# Side-chain choices in a minibinder against an Oligella sigma factor

The target was a sigma-70 family RNA polymerase sigma factor from Oligella, or possibly one domain of it. Sigma factors direct bacterial RNA polymerase to promoters.

Target sequence: MSYINARLEQWAEYVTKQNLVAIGSRRLRCGGMKLYRQEVEAERLTWVKRTHRAVLSLEPELRDVVQLRYLFAWKLQAICEYYGVVESTVSRRLEKARYLIADYFEEERAEV

Starting minibinder, 79 residues: SEKARLRAELNPVIAEAKAKIKKARENYPDNKKIQNYALAIQILIENGEVTENPMFLKAFRAELRKFIRELDQLVREAQ

Structure prediction before any mutation:
Amino acid sequence: MSYINARLEQWAEYVTKQNLVAIGSRRLRCGGMKLYRQEVEAERLTWVKRTHRAVLSLEPELRDVVQLRYLFAWKLQAICEYYGVVESTVSRRLEKARYLIADYFEEERAEV
Amino acid sequence: SEKARLRAELNPVIAEAKAKIKKARENYPDNKKIQNYALAIQILIENGEVTENPMFLKAFRAELRKFIRELDQLVREAQ
Repeated sequence: MSYINARLEQWAEYVTKQNLVAIGSRRLRCGGMKLYRQEVEAERLTWVKRTHRAVLSLEPELRDVVQLRYLFAWKLQAICEYYGVVESTVSRRLEKARYLIADYFEEERAEV
Repeated sequence: SEKARLRAELNPVIAEAKAKIKKARENYPDNKKIQNYALAIQILIENGEVTENPMFLKAFRAELRKFIRELDQLVREAQ
């Protein structure tokens, strides 16, 4: 499940930090490195799109918590204060969301 | 209600963003930087369309307006 956390972080970074990435986008100019970079970028974009679809498939409560934690980068304490719940409740919602995202990825892969 | 008002304020920005990414995709199909921005904007649009939280409606509106301005700048530089 830790790799699901990394996918969500990649998704949020892509959506919120494109202008910062654009500043650094010209640092790779080698021909062979260019081809490797293009393949890595294509794979990254594929996962961003898959993660995006998985997040949209979540029930609204889970989607909101994922958006707060990953897209808006709220600390768990702030999310707890916002919903009026203890930290373990937010952690369980995030864990459930990540499991459902993993299930979404497996279901999407099985639909060849 | 506050949610309905914020939705009404967000929707025109979504419509503008959709029109701009459509033009950017049509006019600059081989410009990878423009195409990456168009995809990021489309992802923001789709999240904004499904959110029910009033705070998120404000945040998505602000973020979309920021990305629209940056896409406009990229298009000007490509001309």

The site was mostly helical. It ran from target Y14, V15 and the loop residues Q18 and N19, across a central region around H52 and Q67, to a hydrophobic patch formed by L68, L71, F72 and W74. The binder faced it with helices 2 and 3.

Every structure and binding outcome described here was predicted by computation, and none was measured. At each step, a variant carrying one or two swaps was compared with the working design, meaning the best design so far.

## The two contact helices

Step 1 made the swap K32Q in binder helix 2, where the lysine had only grazed target Q38. The variant ranked about the same, and the working design stayed as it was. The glutamine found no steady partner, which suggested that this position contributed little to the interface.

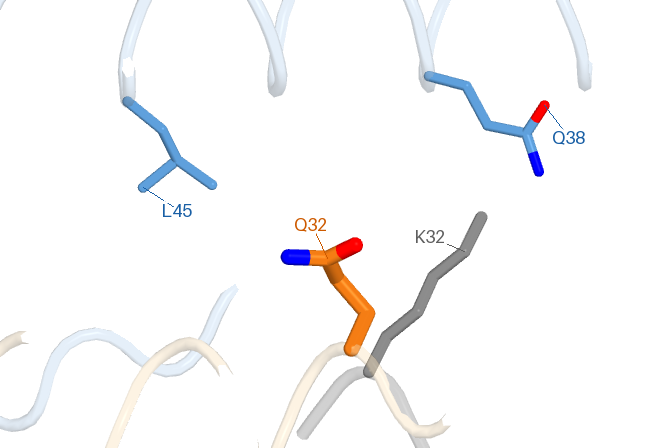
Binder swap K32Q near target Q38 and L45, with the old side chain in gray, the new one in orange and target residues in blue. Throughout, dashed lines are the polar contacts of just the one model drawn; the discussion ignores those that don't recur across predictions.

Step 2 introduced A59L in helix 3, where the alanine had rested against target F72. The result was a large predicted gain, and the variant became the working design. Leucine touched the same ring, probably covering more of it than a methyl group could. Elsewhere, binder N36 and A40 gained packing with target Y14 and V15, respectively, and binder N53 formed a hydrogen bond to target D64.

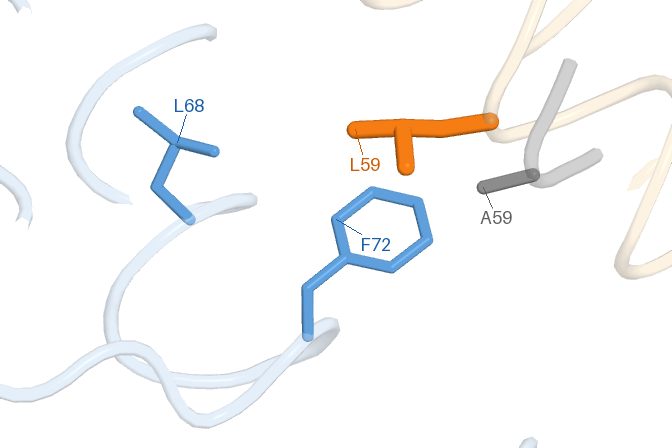
Binder swap A59L beside target L68 and F72.

Step 3 combined L39F and I43W in helix 2. The leucine had contacted target Y14 and K49, and the isoleucine target V15 and H52. The pair ranked far worse and was dropped. The binder could no longer be placed reliably on the target, so there were no new contacts to interpret. Larger rings may have crowded the interface, but neither swap could be blamed alone.

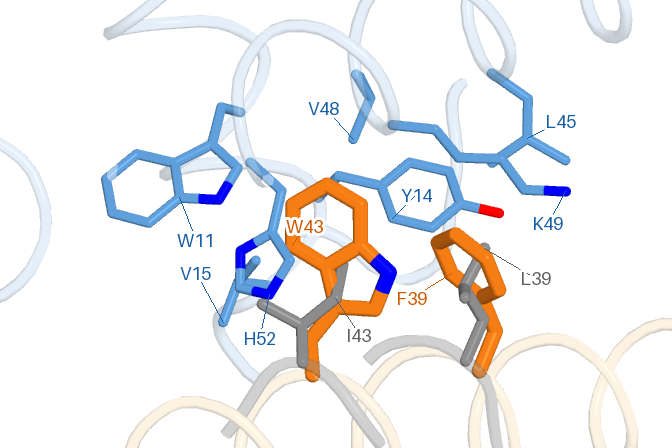
Binder swaps L39F and I43W among target residues including Y14, V15, K49 and H52.

Step 4 paired Y37F with I43H. The tyrosine had lain against target Q18, and the isoleucine against target V15 and H52. This combination was computed to be strongly unfavorable and was set aside. The modelled arrangement was again uncertain. Removing the tyrosine hydroxyl or putting a polar ring into a hydrophobic contact could have contributed.

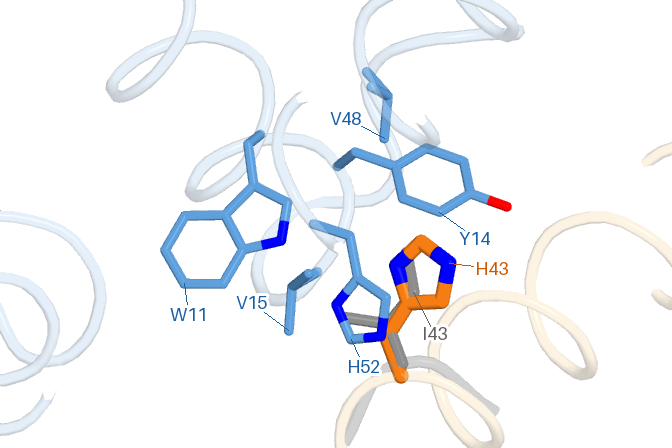
Binder swap I43H with target W11, Y14, V15, V48 and H52.

## The central region and its flanks

Step 5 brought N47Q in helix 2 together with N53S in the following loop. The asparagines had hydrogen-bonded to target Q67 and D64, respectively. The variant ranked better, and both swaps were carried forward.

Binder Q47 kept the bond to target Q67, added one to H52, and packed against target W11, H52 and L56. Binder V50 also reached target L56, while the new serine only brushed target Y82. Glutamine's extra methylene plausibly extended its reach, although the two swaps were never tested apart.

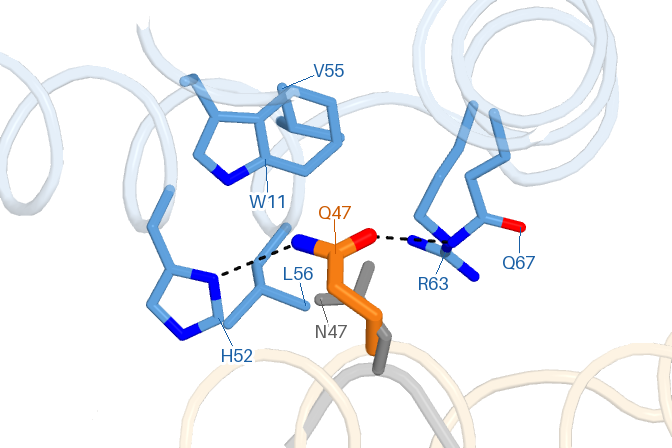
Binder swap N47Q among target residues including W11, H52, L56 and Q67.

Step 6 tested Y37L. The tyrosine had packed against target Q18 and hydrogen-bonded to the backbone of N19. The swap was expected to hurt and was not kept. Leucine still touched Q18, but its side chain could form no hydrogen bond, and binder Q47 lost its contacts with target W11 and H52. This target loop seemed to prefer a longer side chain with a polar tip.

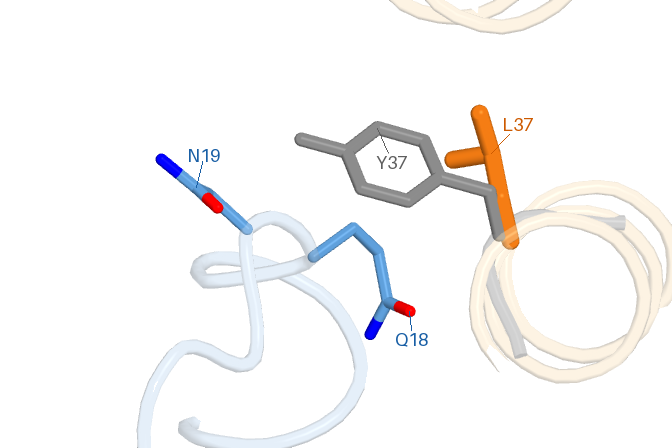
Binder swap Y37L beside target Q18 and N19.

Step 7 made the swap L59V, at the leucine lying on target F72. It produced a large predicted loss, so leucine stayed. Valine still touched F72, while binder Y37 lost its bond to target N19 and binder V50 gained a backbone bond to target R63. These contacts did not readily explain so large an effect. Like alanine, valine may have been too short to cover the ring well, and its branching near the backbone suits helices poorly.

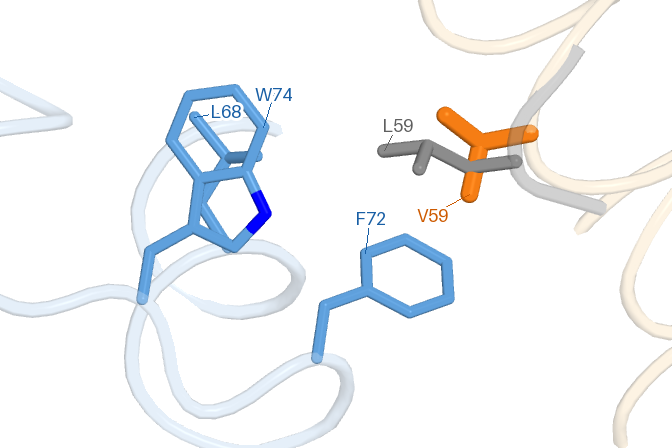
Binder swap L59V with target L68, F72 and W74.

Step 8 combined N36L and E46W. The asparagine had packed against and hydrogen-bonded to target Y14, and the glutamate had bonded to target H52. The variant ranked far worse and was discarded. No dependable model of the complex emerged. Replacing polar partners with bulkier hydrophobic groups was a plausible cause, with each swap's share unknown.

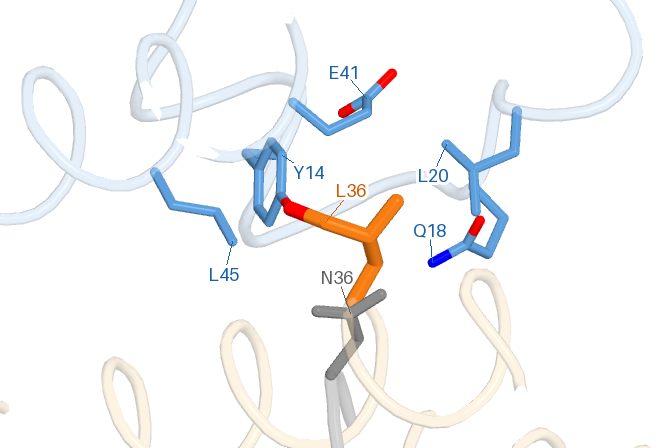
Binder swap N36L near target residues including Y14, Q18 and L45.

Step 9 introduced A40M, where the alanine had sat against target V15 and Q18. The swap was computed to be highly unfavorable, and alanine was retained. Methionine touched target Y14 instead, while binder N36 lost its packing on that ring and binder Y37 lost its bond to target N19. The space probably fitted a methyl group but forced a longer chain to disturb its neighbors.

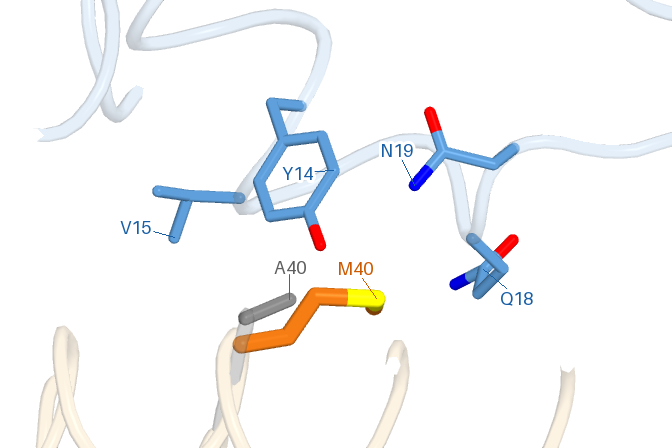
Binder swap A40M with target Y14, V15, Q18 and N19.

## The hydrophobic patch and the central histidine

Step 10 paired L44Y with F56H. The leucine had touched target V15, and the phenylalanine target D64, Q67, L68 and F72. The pair was computed to be about neutral, leaving the working design unchanged.

The tyrosine reached target L71 and F72 as well as V15. The histidine gave up F72 but hydrogen-bonded to the backbone of target D64. Other contacts shifted in both directions, including loss of the bond from binder Y37 to target N19. Gains and losses may have cancelled, or each swap may have mattered little.

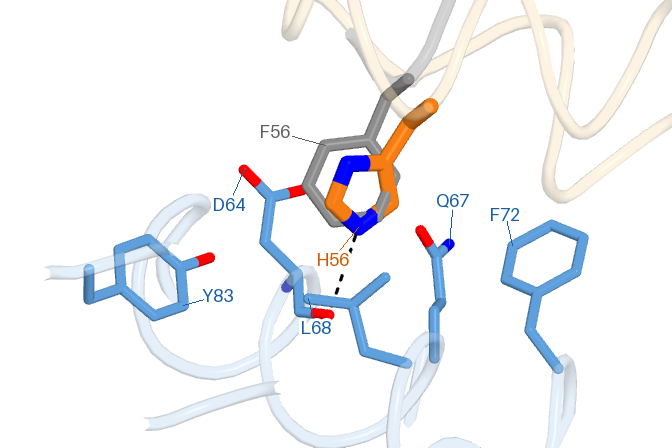
Binder swap F56H with target D64, Q67, L68, F72 and Y83.

Step 11 tested E46D, shortening the glutamate that had hydrogen-bonded to target H52. The variant ranked worse and was not adopted. Aspartate kept that bond and packed against target H52 and L56, but binder Y37, A40 and Q47 lost contacts with target N19, V15 and W11, respectively. Reaching the histidine with a shorter side chain may have shifted helix 2.

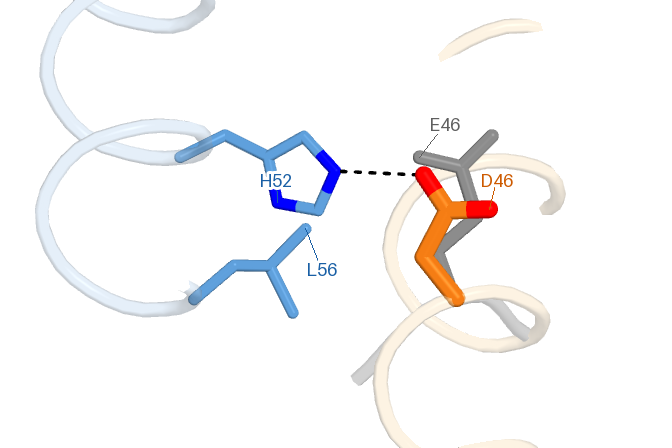
Binder swap E46D beside target H52 and L56.

Step 12 made the single swap F56L, at the binder ring that had packed against target D64, Q67, L68 and F72. It was expected to help and entered the working design. Leucine kept the same partners. Binder V50 and M55 gained backbone hydrogen bonds to target R63 and Y82, and binder L59 reached target W74, although M55 lost contact with target L68. A smaller, still hydrophobic side chain probably let helix 3 settle more comfortably.

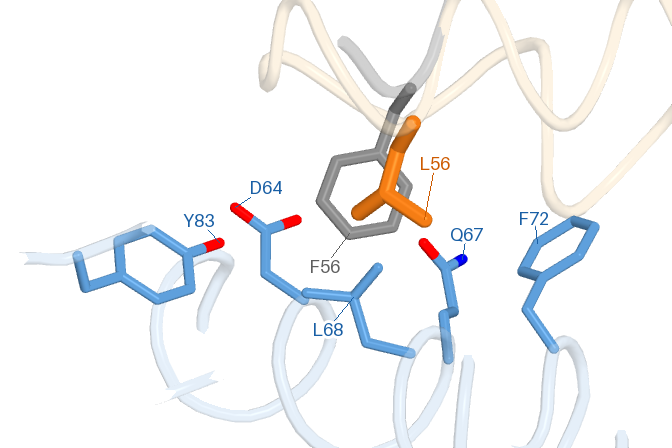
Binder swap F56L with target D64, Q67, L68, F72 and Y83.

## Along helix 2 toward helix 3

Step 13 introduced Y37R, at the tyrosine that had contacted target Q18 and the N19 backbone. There was no clear predicted change, so tyrosine remained. Arginine packed against Q18 and hydrogen-bonded to it instead of N19, while binder N36 gained and binder F67 lost contact with that glutamine. Taken with Y37L, this suggested that a long hydrogen-bonding side chain mattered more than its exact partner.

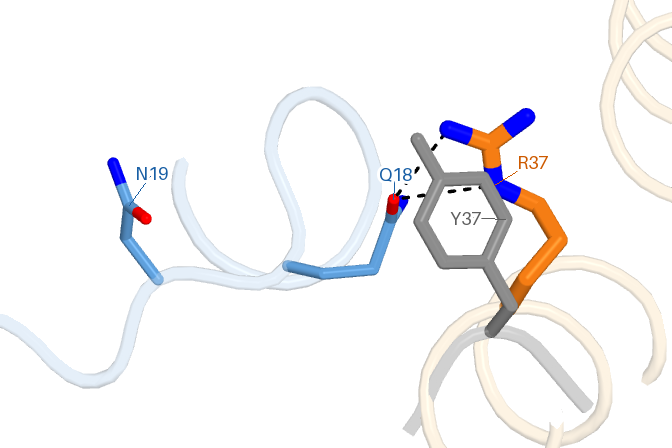
Binder swap Y37R beside target Q18 and N19.

Step 14 tested I43N, where the isoleucine had nestled against target Y14, V15 and H52. The predicted loss was large, and the swap was rejected. Asparagine retained only H52, while binder N36 lost its contacts with target Y14 and binder Y37 its bond to target N19. The position apparently needed a medium-sized hydrophobic group, a reading consistent with the paired variants that had put tryptophan or histidine there.

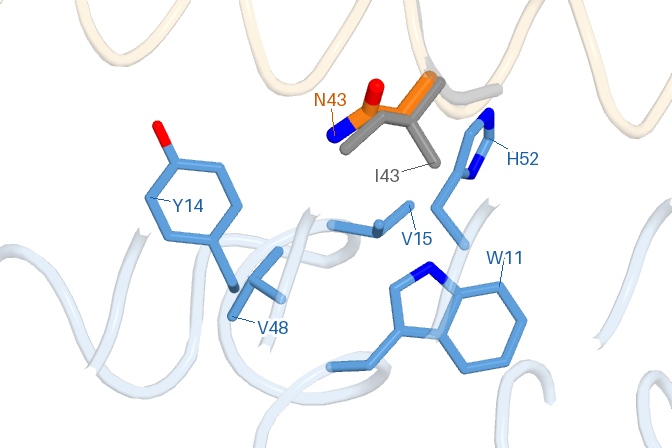
Binder swap I43N with target W11, Y14, V15, V48 and H52.

Step 15 made the swap L39H, where the leucine had leaned on target Y14 and L45. The variant ranked about level with the working design and did not replace it. Histidine touched both residues too, suggesting that this contact did not require a strictly hydrophobic side chain.

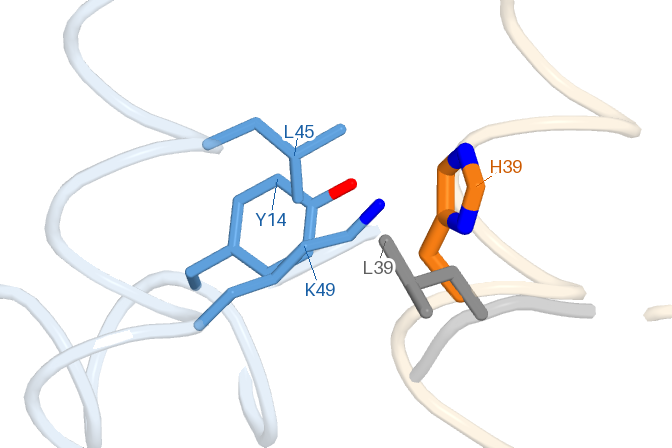
Binder swap L39H with target Y14, L45 and K49.

Step 16 tried L39E at the same leucine beside target Y14 and L45. The swap was computed to be roughly neutral, and leucine again stayed. Glutamate kept the Y14 contact and touched target K49 in place of L45. Tolerance of a charge suggested a partly exposed position, and made I43W the likelier source of the loss in step 3, although L39F was never tested alone.

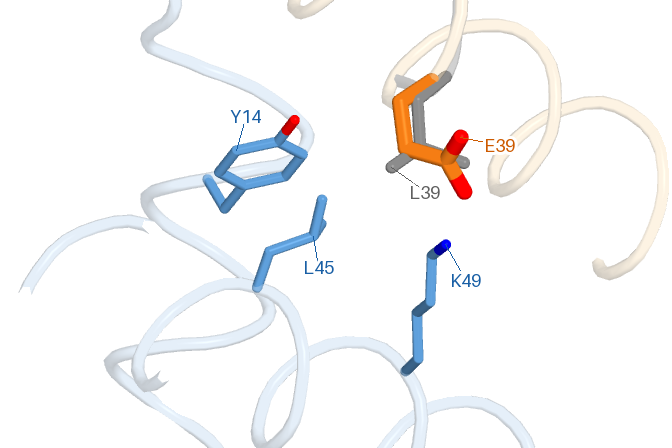
Binder swap L39E with target Y14, L45 and K49.

Step 17 combined the binder swaps Q47P and L56Y. The glutamine had hydrogen-bonded to target H52 and Q67 and packed against target W11, H52 and L56. The binder leucine had touched target D64, Q67, L68 and F72. The pair ranked far worse and was dropped.

Proline contacted target H52, L56, R63 and Q67 without hydrogen bonds. Tyrosine bonded to target Q67 and kept F72 but lost D64 and L68. Proline may have distorted helix 2, and tyrosine may have crowded the patch, but their effects could not be separated.

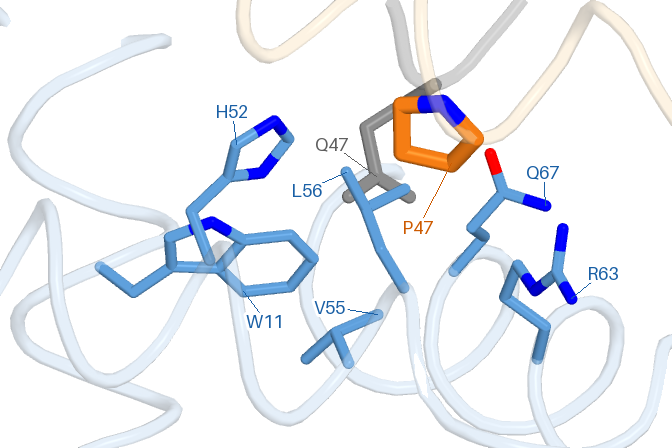
Binder swap Q47P among target residues including W11, H52, L56, R63 and Q67.

## The whole interface

The best design overall was the working design from step 12, carrying N47Q, N53S, F56L and A59L. It ranked far better than the start, and its interface was predicted with confidence.

Final sequence: SEKARLRAELNPVIAEAKAKIKKARENYPDNKKIQNYALAIQILIEQGEVTESPMLLKLFRAELRKFIRELDQLVREAQ

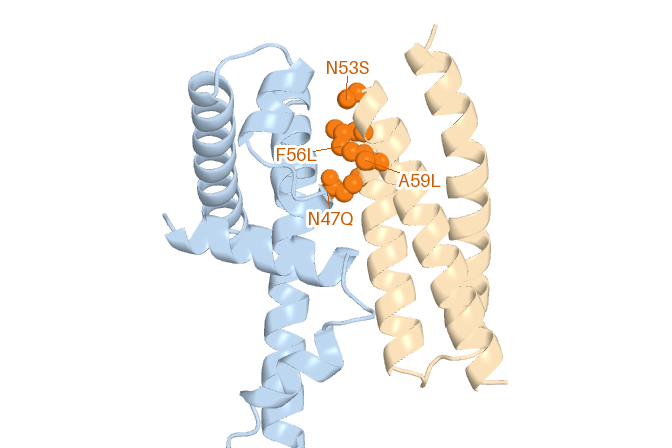
The final complex, with the target in pale blue, the binder in pale orange and side chains that differ from the start as orange spheres.

On binder helix 3, the predictions favored leucine at positions 56 and 59, against the target patch around F72. On helix 2, they favored a small alanine at 40 and a hydrophobic isoleucine at 43, both against target V15. Binder M55, F60 and F67 supplied further packing but were never varied.

Around this core, the predictions favored polar side chains with enough reach: glutamate at 46 for target H52, glutamine at 47 for target H52 and Q67 (introduced together with serine at 53), and tyrosine or arginine at 37 for the target loop. Binder positions 32 and 39 appeared more permissive.

The predictions argued against a long side chain at binder position 40, a polar one at 43, leucine at 37, and shorter ones at 46 or 59. With less certainty, because the evidence came from paired swaps, they also argued against bulky rings at 43 or 46, leucine at 36, proline at 47 and tyrosine at 56.